A leucine on one strand of the target, the small ribosomal subunit protein bS6 from unclassified Deltaproteobacteria, lies at the centre of this site. All structures and effects on binding described here are computed, not measured.

Target: MREYEVVYILDPALTDAEVQRSIDKMTEIITRHGGAILRLQNMGKKTLAYKINKQSKGHYIAVDFCADNTTIGEMERVLKLDERVLRYLSIKLGEDVEVETRRKEIIEEAELLAKTLELNAQRERDARQGSQAPQEHVEERA

Starting minibinder: QNKYLRYEPSFESPEDAALLRKFWRQFLARGILDPPEDAGDDDDAFERRYREMLREFEEERRRRQ

In silico complex, binder last:
Amino acid sequence: MREYEVVYILDPALTDAEVQRSIDKMTEIITRHGGAILRLQNMGKKTLAYKINKQSKGHYIAVDFCADNTTIGEMERVLKLDERVLRYLSIKLGEDVEVETRRKEIIEEAELLAKTLELNAQRERDARQGSQAPQEHVEERA
Amino acid sequence: QNKYLRYEPSFESPEDAALLRKFWRQFLARGILDPPEDAGDDDDAFERRYREMLREFEEERRRRQ
Repeated sequence: MREYEVVYILDPALTDAEVQRSIDKMTEIITRHGGAILRLQNMGKKTLAYKINKQSKGHYIAVDFCADNTTIGEMERVLKLDERVLRYLSIKLGEDVEVETRRKEIIEEAELLAKTLELNAQRERDARQGSQAPQEHVEERA
Repeated sequence: QNKYLRYEPSFESPEDAALLRKFWRQFLARGILDPPEDAGDDDDAFERRYREMLREFEEERRRRQ
């Protein structure tokens, strides 16, 4: 199977329930055609770096998945016809992708990011303690 | 109108695909920032940034060959 990511931007006026129905619709297309979701991100409302149809905000959804060419075509057809979709992007990220291998890699990437963030946070704390450690009189405890 | 953009490269190696994922993640992160007060044609700005990301990816993978 090929790996794709589709990012689509929804009308920011949609309710959470309407957003979830859009997510469920795209998910169903993927699974109905024998595809597999690798990662789904409801990224929420974001300020756009540019306006789309006079909107300065959009609700971003990102779906990383494995599927055949028929699946991506159907997803794009549905997104193109949906008036609540402001924009979508589709990008092929891999060929002959093994689903479980990619899932493991995604988990490992997330773990590495979390470790990097924790290390950076520790460096910030160490830098503060080394230069700003308060000196206080503390009664000696037994 | 410019609602739809698809990029579908062929990959010579898994490393090329991993490189594209990296550029793509960076592009998505940039799209979250507040818009500058620059262009009156917002659709062109979006497509320009997307195409620039693709150009940077293609240049980098050529460099690695």

That residue is Leu89. Binder Leu5 and Tyr7 pair with its strand through backbone hydrogen bonds to target Tyr88, Ser90 and Lys92, while the binder's first helix covers target Val7, Leu89, Ile91 and Leu93. Each mutant is compared with the parent, the best design so far.

## Mutant 1

R21A with R30F ranks worse than the parent. Arg21, in the first helix, forms a salt bridge with target Glu3 and hydrogen-bonds to the backbone of target Leu93. Alanine keeps only a faint contact with Leu93. Position 30 contributes little with either side chain, so losing Arg21 is the likelier cause.

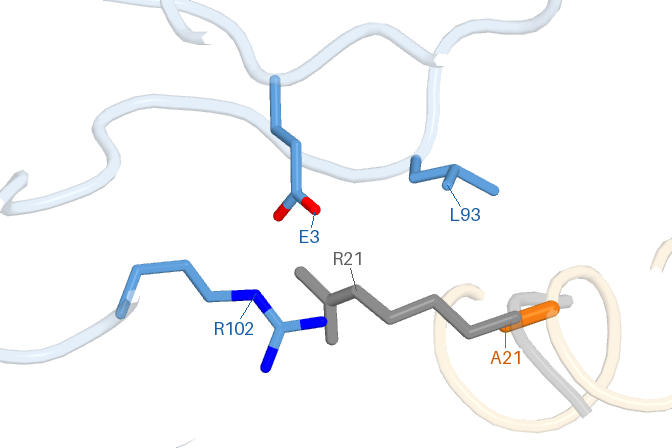
R21A near target Glu3, Leu93 and Arg102, with the old side chain gray, the new one orange and target residues blue. The close-ups each come from a single predicted structure, whose polar contacts are dashed; the text follows the consensus of the predictions, so the two can differ.

## Mutant 2

L5T, R6S and Y7W come out behind in the prediction, with no reliable placement of the binder. All three alter the pairing strand. Backbone hydrogen bonds could survive substitution, but the fit of Leu5 against target Leu89 and Tyr7 against target Ile91 may not.

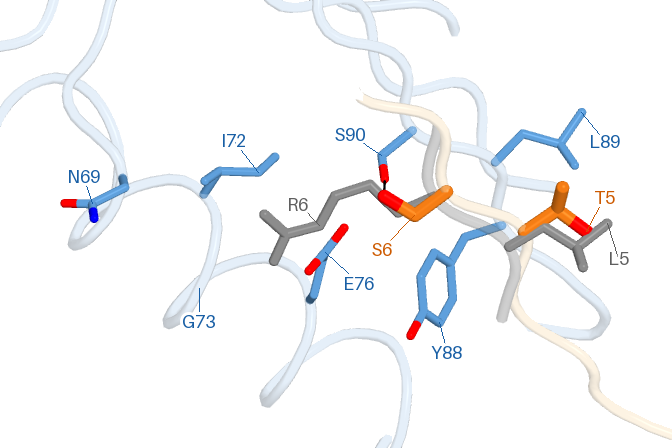
R6S and L5T near target Glu76, Tyr88, Leu89 and Ser90.

## Mutant 3

L20K, P36R and D43P are predicted to be strongly deleterious, and the binding mode becomes uncertain. Pro36 and Asp43 only graze the target, whereas Leu20, in the first helix, rests on target Ile91 and Leu93. A charge on that hydrophobic patch is the leading suspect.

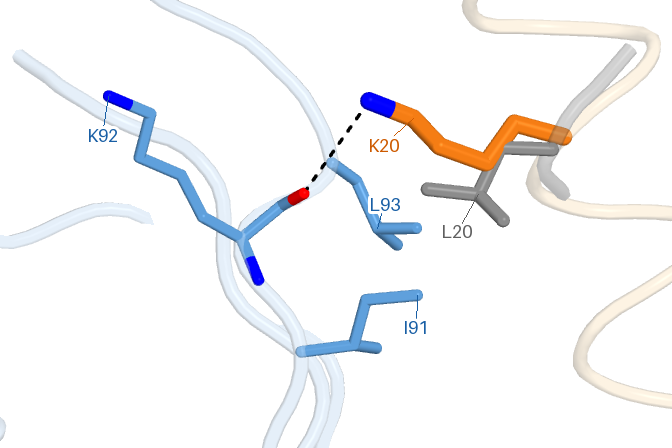
L20K beside target Ile91, Lys92 and Leu93.

## Mutant 4

Y7F, R21Y and F46R rank far worse, leaving no trustworthy pose. Tyrosine cannot reproduce the Arg21 salt bridge, and arginine replaces a second-helix ring that lies against target Tyr50, Arg87 and Leu89. Either could be costly.

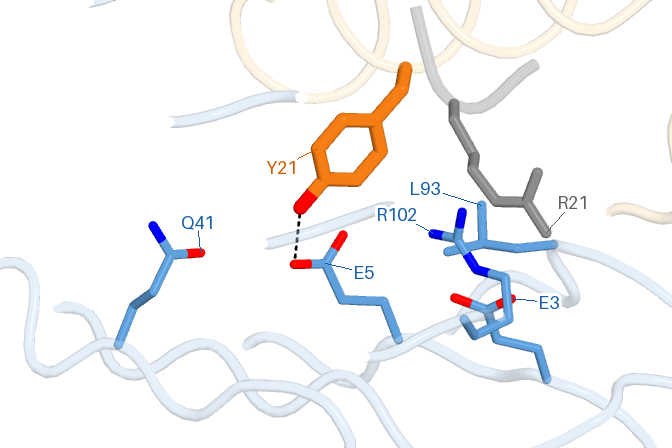
R21Y near target Glu3, Leu93 and Arg102.

## Mutant 5

F11Y, L33Y and D42E are predicted to destabilize the complex. Tyr11 keeps the loop's packing on target Lys92 through Gly94 and adds a hydrogen bond, while Tyr33 gains one to target Lys46. Glu42 drifts off the target, and binder Glu8 loses its salt bridge to target Arg2. The added hydrogen bonds do not translate into a better ranking.

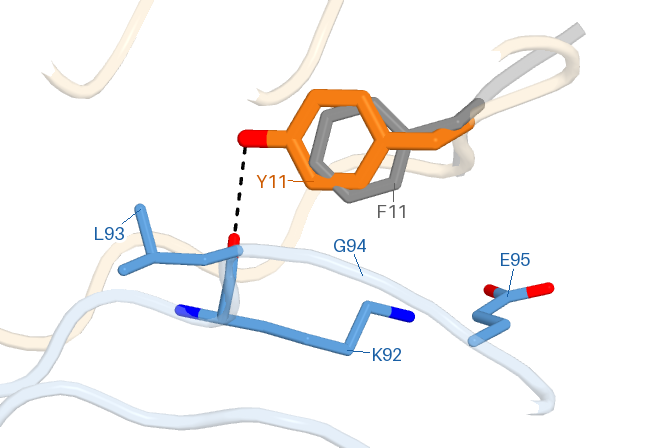
F11Y beside target Lys92, Leu93 and Gly94.

## Mutant 6

Y4H, R6H and F46L are predicted to be neutral. On the strand, His4 hydrogen-bonds to target Tyr88, and His6 trades the salt bridge with target Glu76 for hydrogen bonds to Glu76 and Ser90. Leu46 retains packing only on target Tyr50. Gains and losses may cancel, and the parent stays.

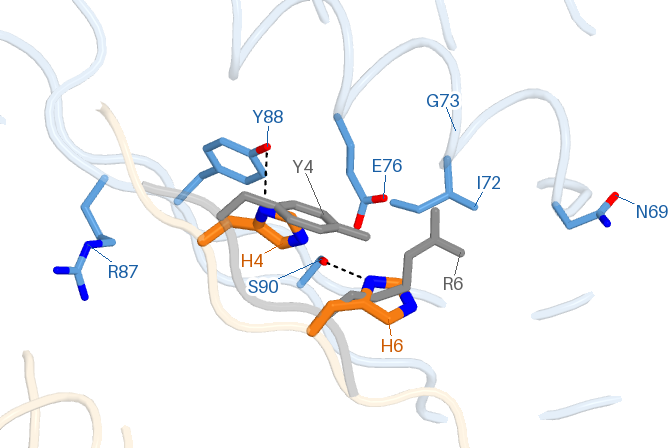
R6H and Y4H near target Glu76, Tyr88 and Ser90.

## Mutant 7

R6N, F11E and R25Y come out far behind in the prediction, without a dependable pose. Glutamate replaces the ring resting on target Leu93, and tyrosine cannot form the salt bridges of Arg25 with target Glu5 and Asp64. Their separate costs are unknown.

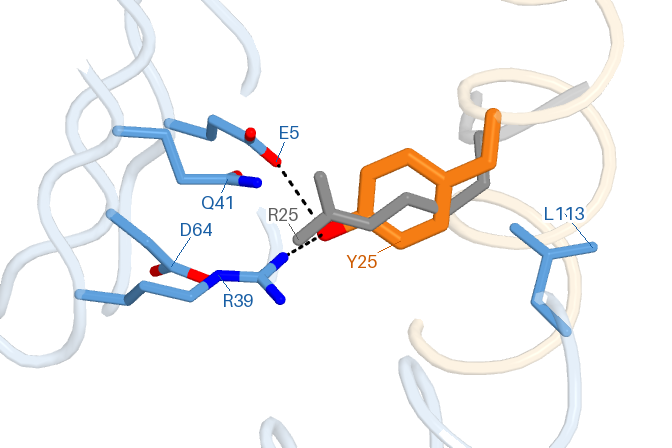
R25Y near target Glu5, Arg39 and Asp64.

## Mutant 8

The K3W, R6W and R21Y mutant ranks much worse and cannot be placed confidently. Lys3 hydrogen-bonds to the backbone of target Leu79, Lys80, Asp82 and Val85. Its amino group suits such a cluster of carbonyls, which tryptophan probably cannot satisfy. The Arg21 salt bridge is also sacrificed.

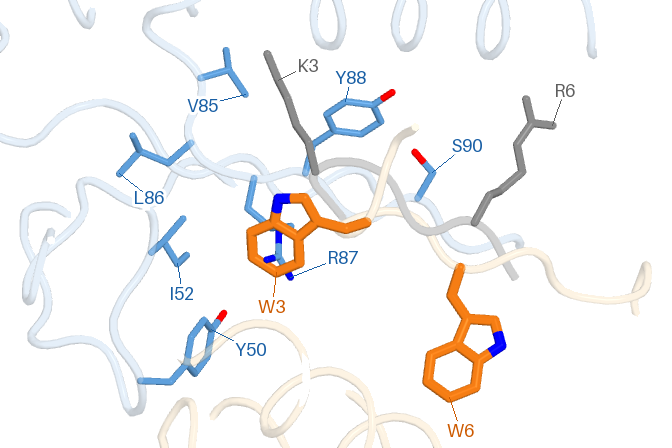
K3W and R6W, laid onto the earlier design's pose, with target Val85, Arg87, Tyr88 and Ser90.

## Mutant 9

F11M with F27H is predicted to be deleterious. Met11 keeps target Leu93 and Gly94 but loses Lys92, and neighbouring binder Glu8 and Pro9 lose contacts too. In the first helix, His27 gives up the packing of Phe27 on target Leu89, plausibly because it is smaller and more polar.

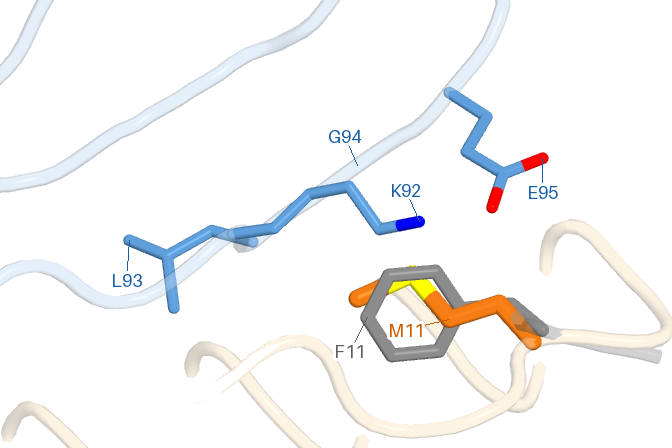
F11M beside target Lys92, Leu93 and Gly94.

## Mutant 10

Y4H, A39P and Y50F come out ahead in the prediction and form the new parent. His4 keeps packing on target Tyr88, binder Phe50 still meets target Leu89, and Pro39 makes no lasting contact. Binder Arg25 gains a hydrogen bond to target Gln41. These contacts hardly explain the gain, though proline may stiffen the loop between the helices.

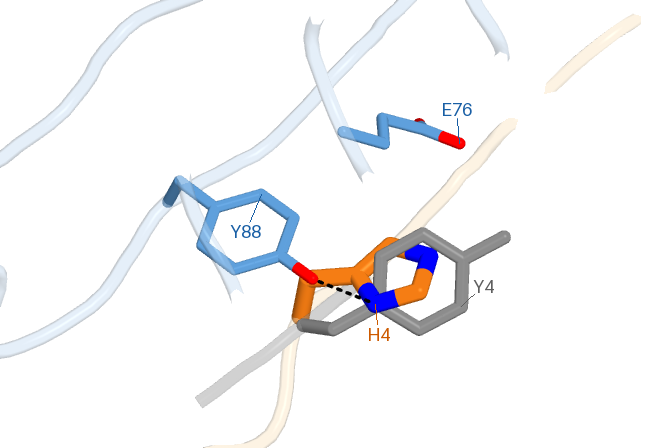
Y4H near target Glu76 and Tyr88.

## Mutant 11

D42R, D43E and E47Q rank worse. These loop and second-helix positions are peripheral before and after, while binder Phe46 shifts from target Tyr50 to Tyr60. Removing negative charge near target Arg87 could matter, but the contacts offer no clear explanation.

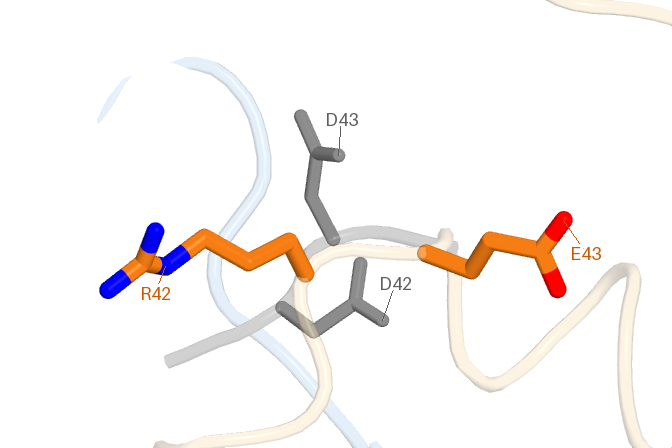
D43E and D42R, with the old binder laid onto the new pose and no target residue close enough to draw.

## Mutant 12

E8S, L20Q and F50A are predicted to destabilize the complex greatly, and no convincing pose emerges. Serine is probably too short to keep the hydrogen bond from Glu8 to target Tyr4. The other mutations weaken the hydrophobic cover of target Ile91, Leu93 and Leu89.

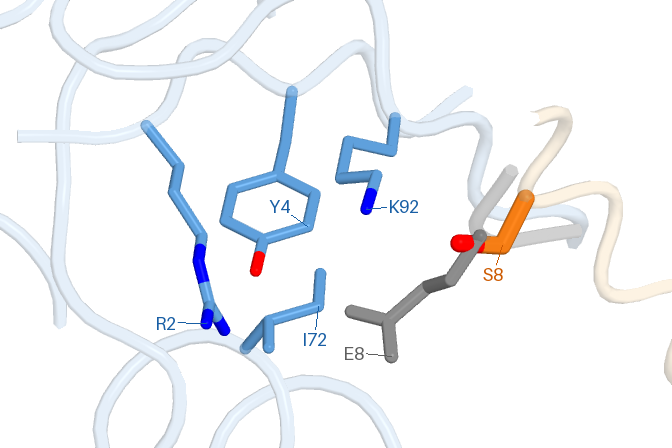
E8S near target Arg2, Tyr4 and Lys92.

## Mutant 13

E8Q, R21I and F50D rank far worse, with the binder's position unresolved. Glutamine is a mild change, but isoleucine cannot pair with target Glu3, and aspartate puts a charge where a ring met target Leu89.

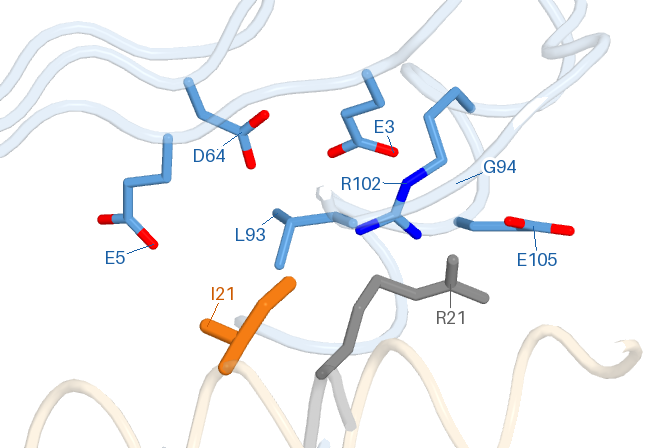
R21I near target Glu3, Leu93 and Arg102.

## Mutant 14

R6Y, L33F and A45G are predicted to be beneficial and are carried forward. Leu33, ending the first helix, only brushes target Lys46, whereas Phe33 packs against target Met43, Lys46 and Tyr60. That may outweigh the reduced contact of Gly45 with target Tyr50. Tyr6 gives up the salt bridge to target Glu76, which again appears dispensable, and binder His4 gains a hydrogen bond to target Ser90.

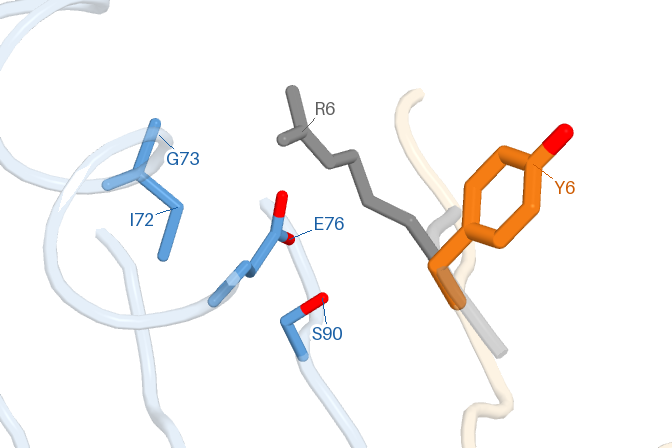
R6Y near target Ile72, Glu76 and Ser90.

## Mutant 15

S10V, L20R and D34E come out well behind in the prediction and yield no credible pose. Loop residues Ser10 and Asp34 scarcely reach the target, so suspicion falls on arginine over target Ile91 and Leu93. Lysine and glutamine here also accompany large losses.

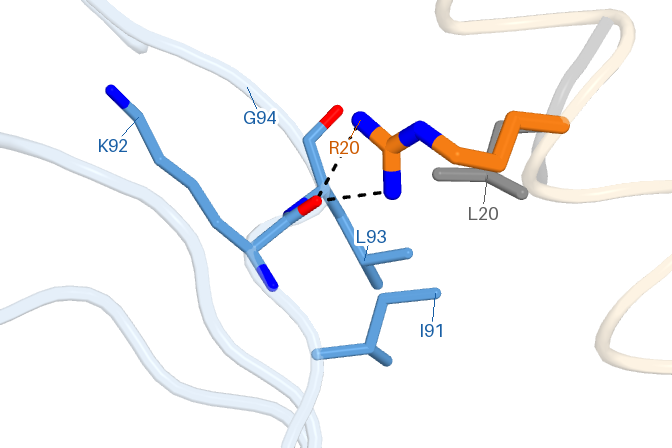
L20R beside target Ile91 and Leu93.

## Mutant 16

G31I with G40P is predicted to stabilize the complex, and this mutant becomes the parent. Ile31 turns a glancing contact with target Ala49 into packing. Pro40 brings a previously unengaged loop position against target Tyr50, with a backbone hydrogen bond to target Lys51. Binder Phe27 and Leu28 gain packing, although Asp44 loses a salt bridge to target Arg87. Replacing flexible glycines may also help preorganize the binder.

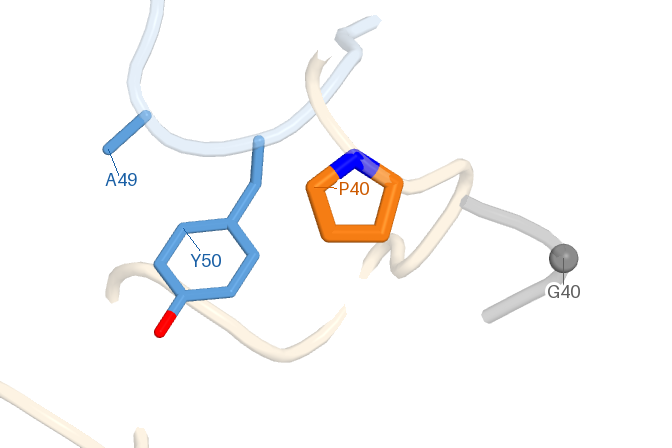
G40P near target Ala49 and Tyr50, with the old binder laid onto the new pose.

## Mutant 17

F11L, E12N and F46L rank about level with the parent, which is retained. Leu11 still rests on target Leu93, and Asn12 stays clear of the target. Leu46 exchanges broad packing around target Tyr50 for contact with Arg87, while binder Asp43 gains a hydrogen bond to target Asn53. Leucine seems tolerable at both 11 and 46.

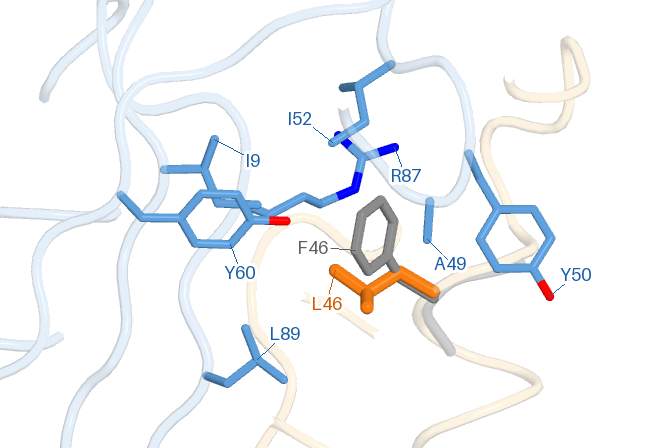
F46L near target Ile9, Tyr50, Ile52 and Arg87.

## What the target wants

The best design is mutant 16, which ranks far better than the start and has a confidently predicted interface. It carries Y4H, R6Y, G31I, L33F, A39P, G40P, A45G and Y50F.

Final design: QNKHLYYEPSFESPEDAALLRKFWRQFLARIIFDPPEDPPDDDDGFERRFREMLREFEEERRRRQ

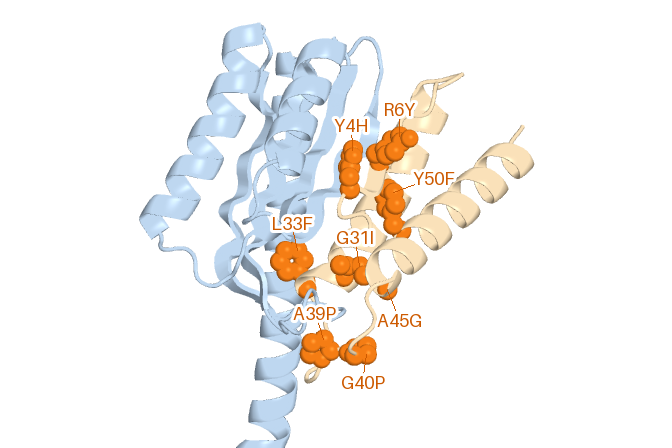
The final complex, with the target pale blue, the binder pale orange and side chains that differ from the start as orange spheres.

Because mutations are only tested in groups, preferences at single positions are inferences. The predictions favor keeping binder Leu5 and Tyr7 paired with the target strand, Lys3 against the backbone around target Lys80, and Glu8 near target Arg2 and Tyr4. Position 6 is more permissive.

They also favor a hydrophobic helix face, with Leu20, Phe27, Leu28 and the never-mutated Trp24 over target Val7, Leu89, Ile91 and Leu93, flanked by Arg21 and Arg25 facing target Glu3 and Glu5. Phenylalanine or leucine suits binder positions 11 and 46. The predicted gains come with larger nonpolar residues at 31 and 33 and prolines at 39 and 40, extending the interface along target Met43 through Lys51.

The predictions disfavor polar or charged residues at binder position 20, charges at 11 and 46, and replacing Arg21. They also disfavor alanine or aspartate at binder position 50, although Phe50 makes no clear target contact in the final model and may instead support the binder's fold.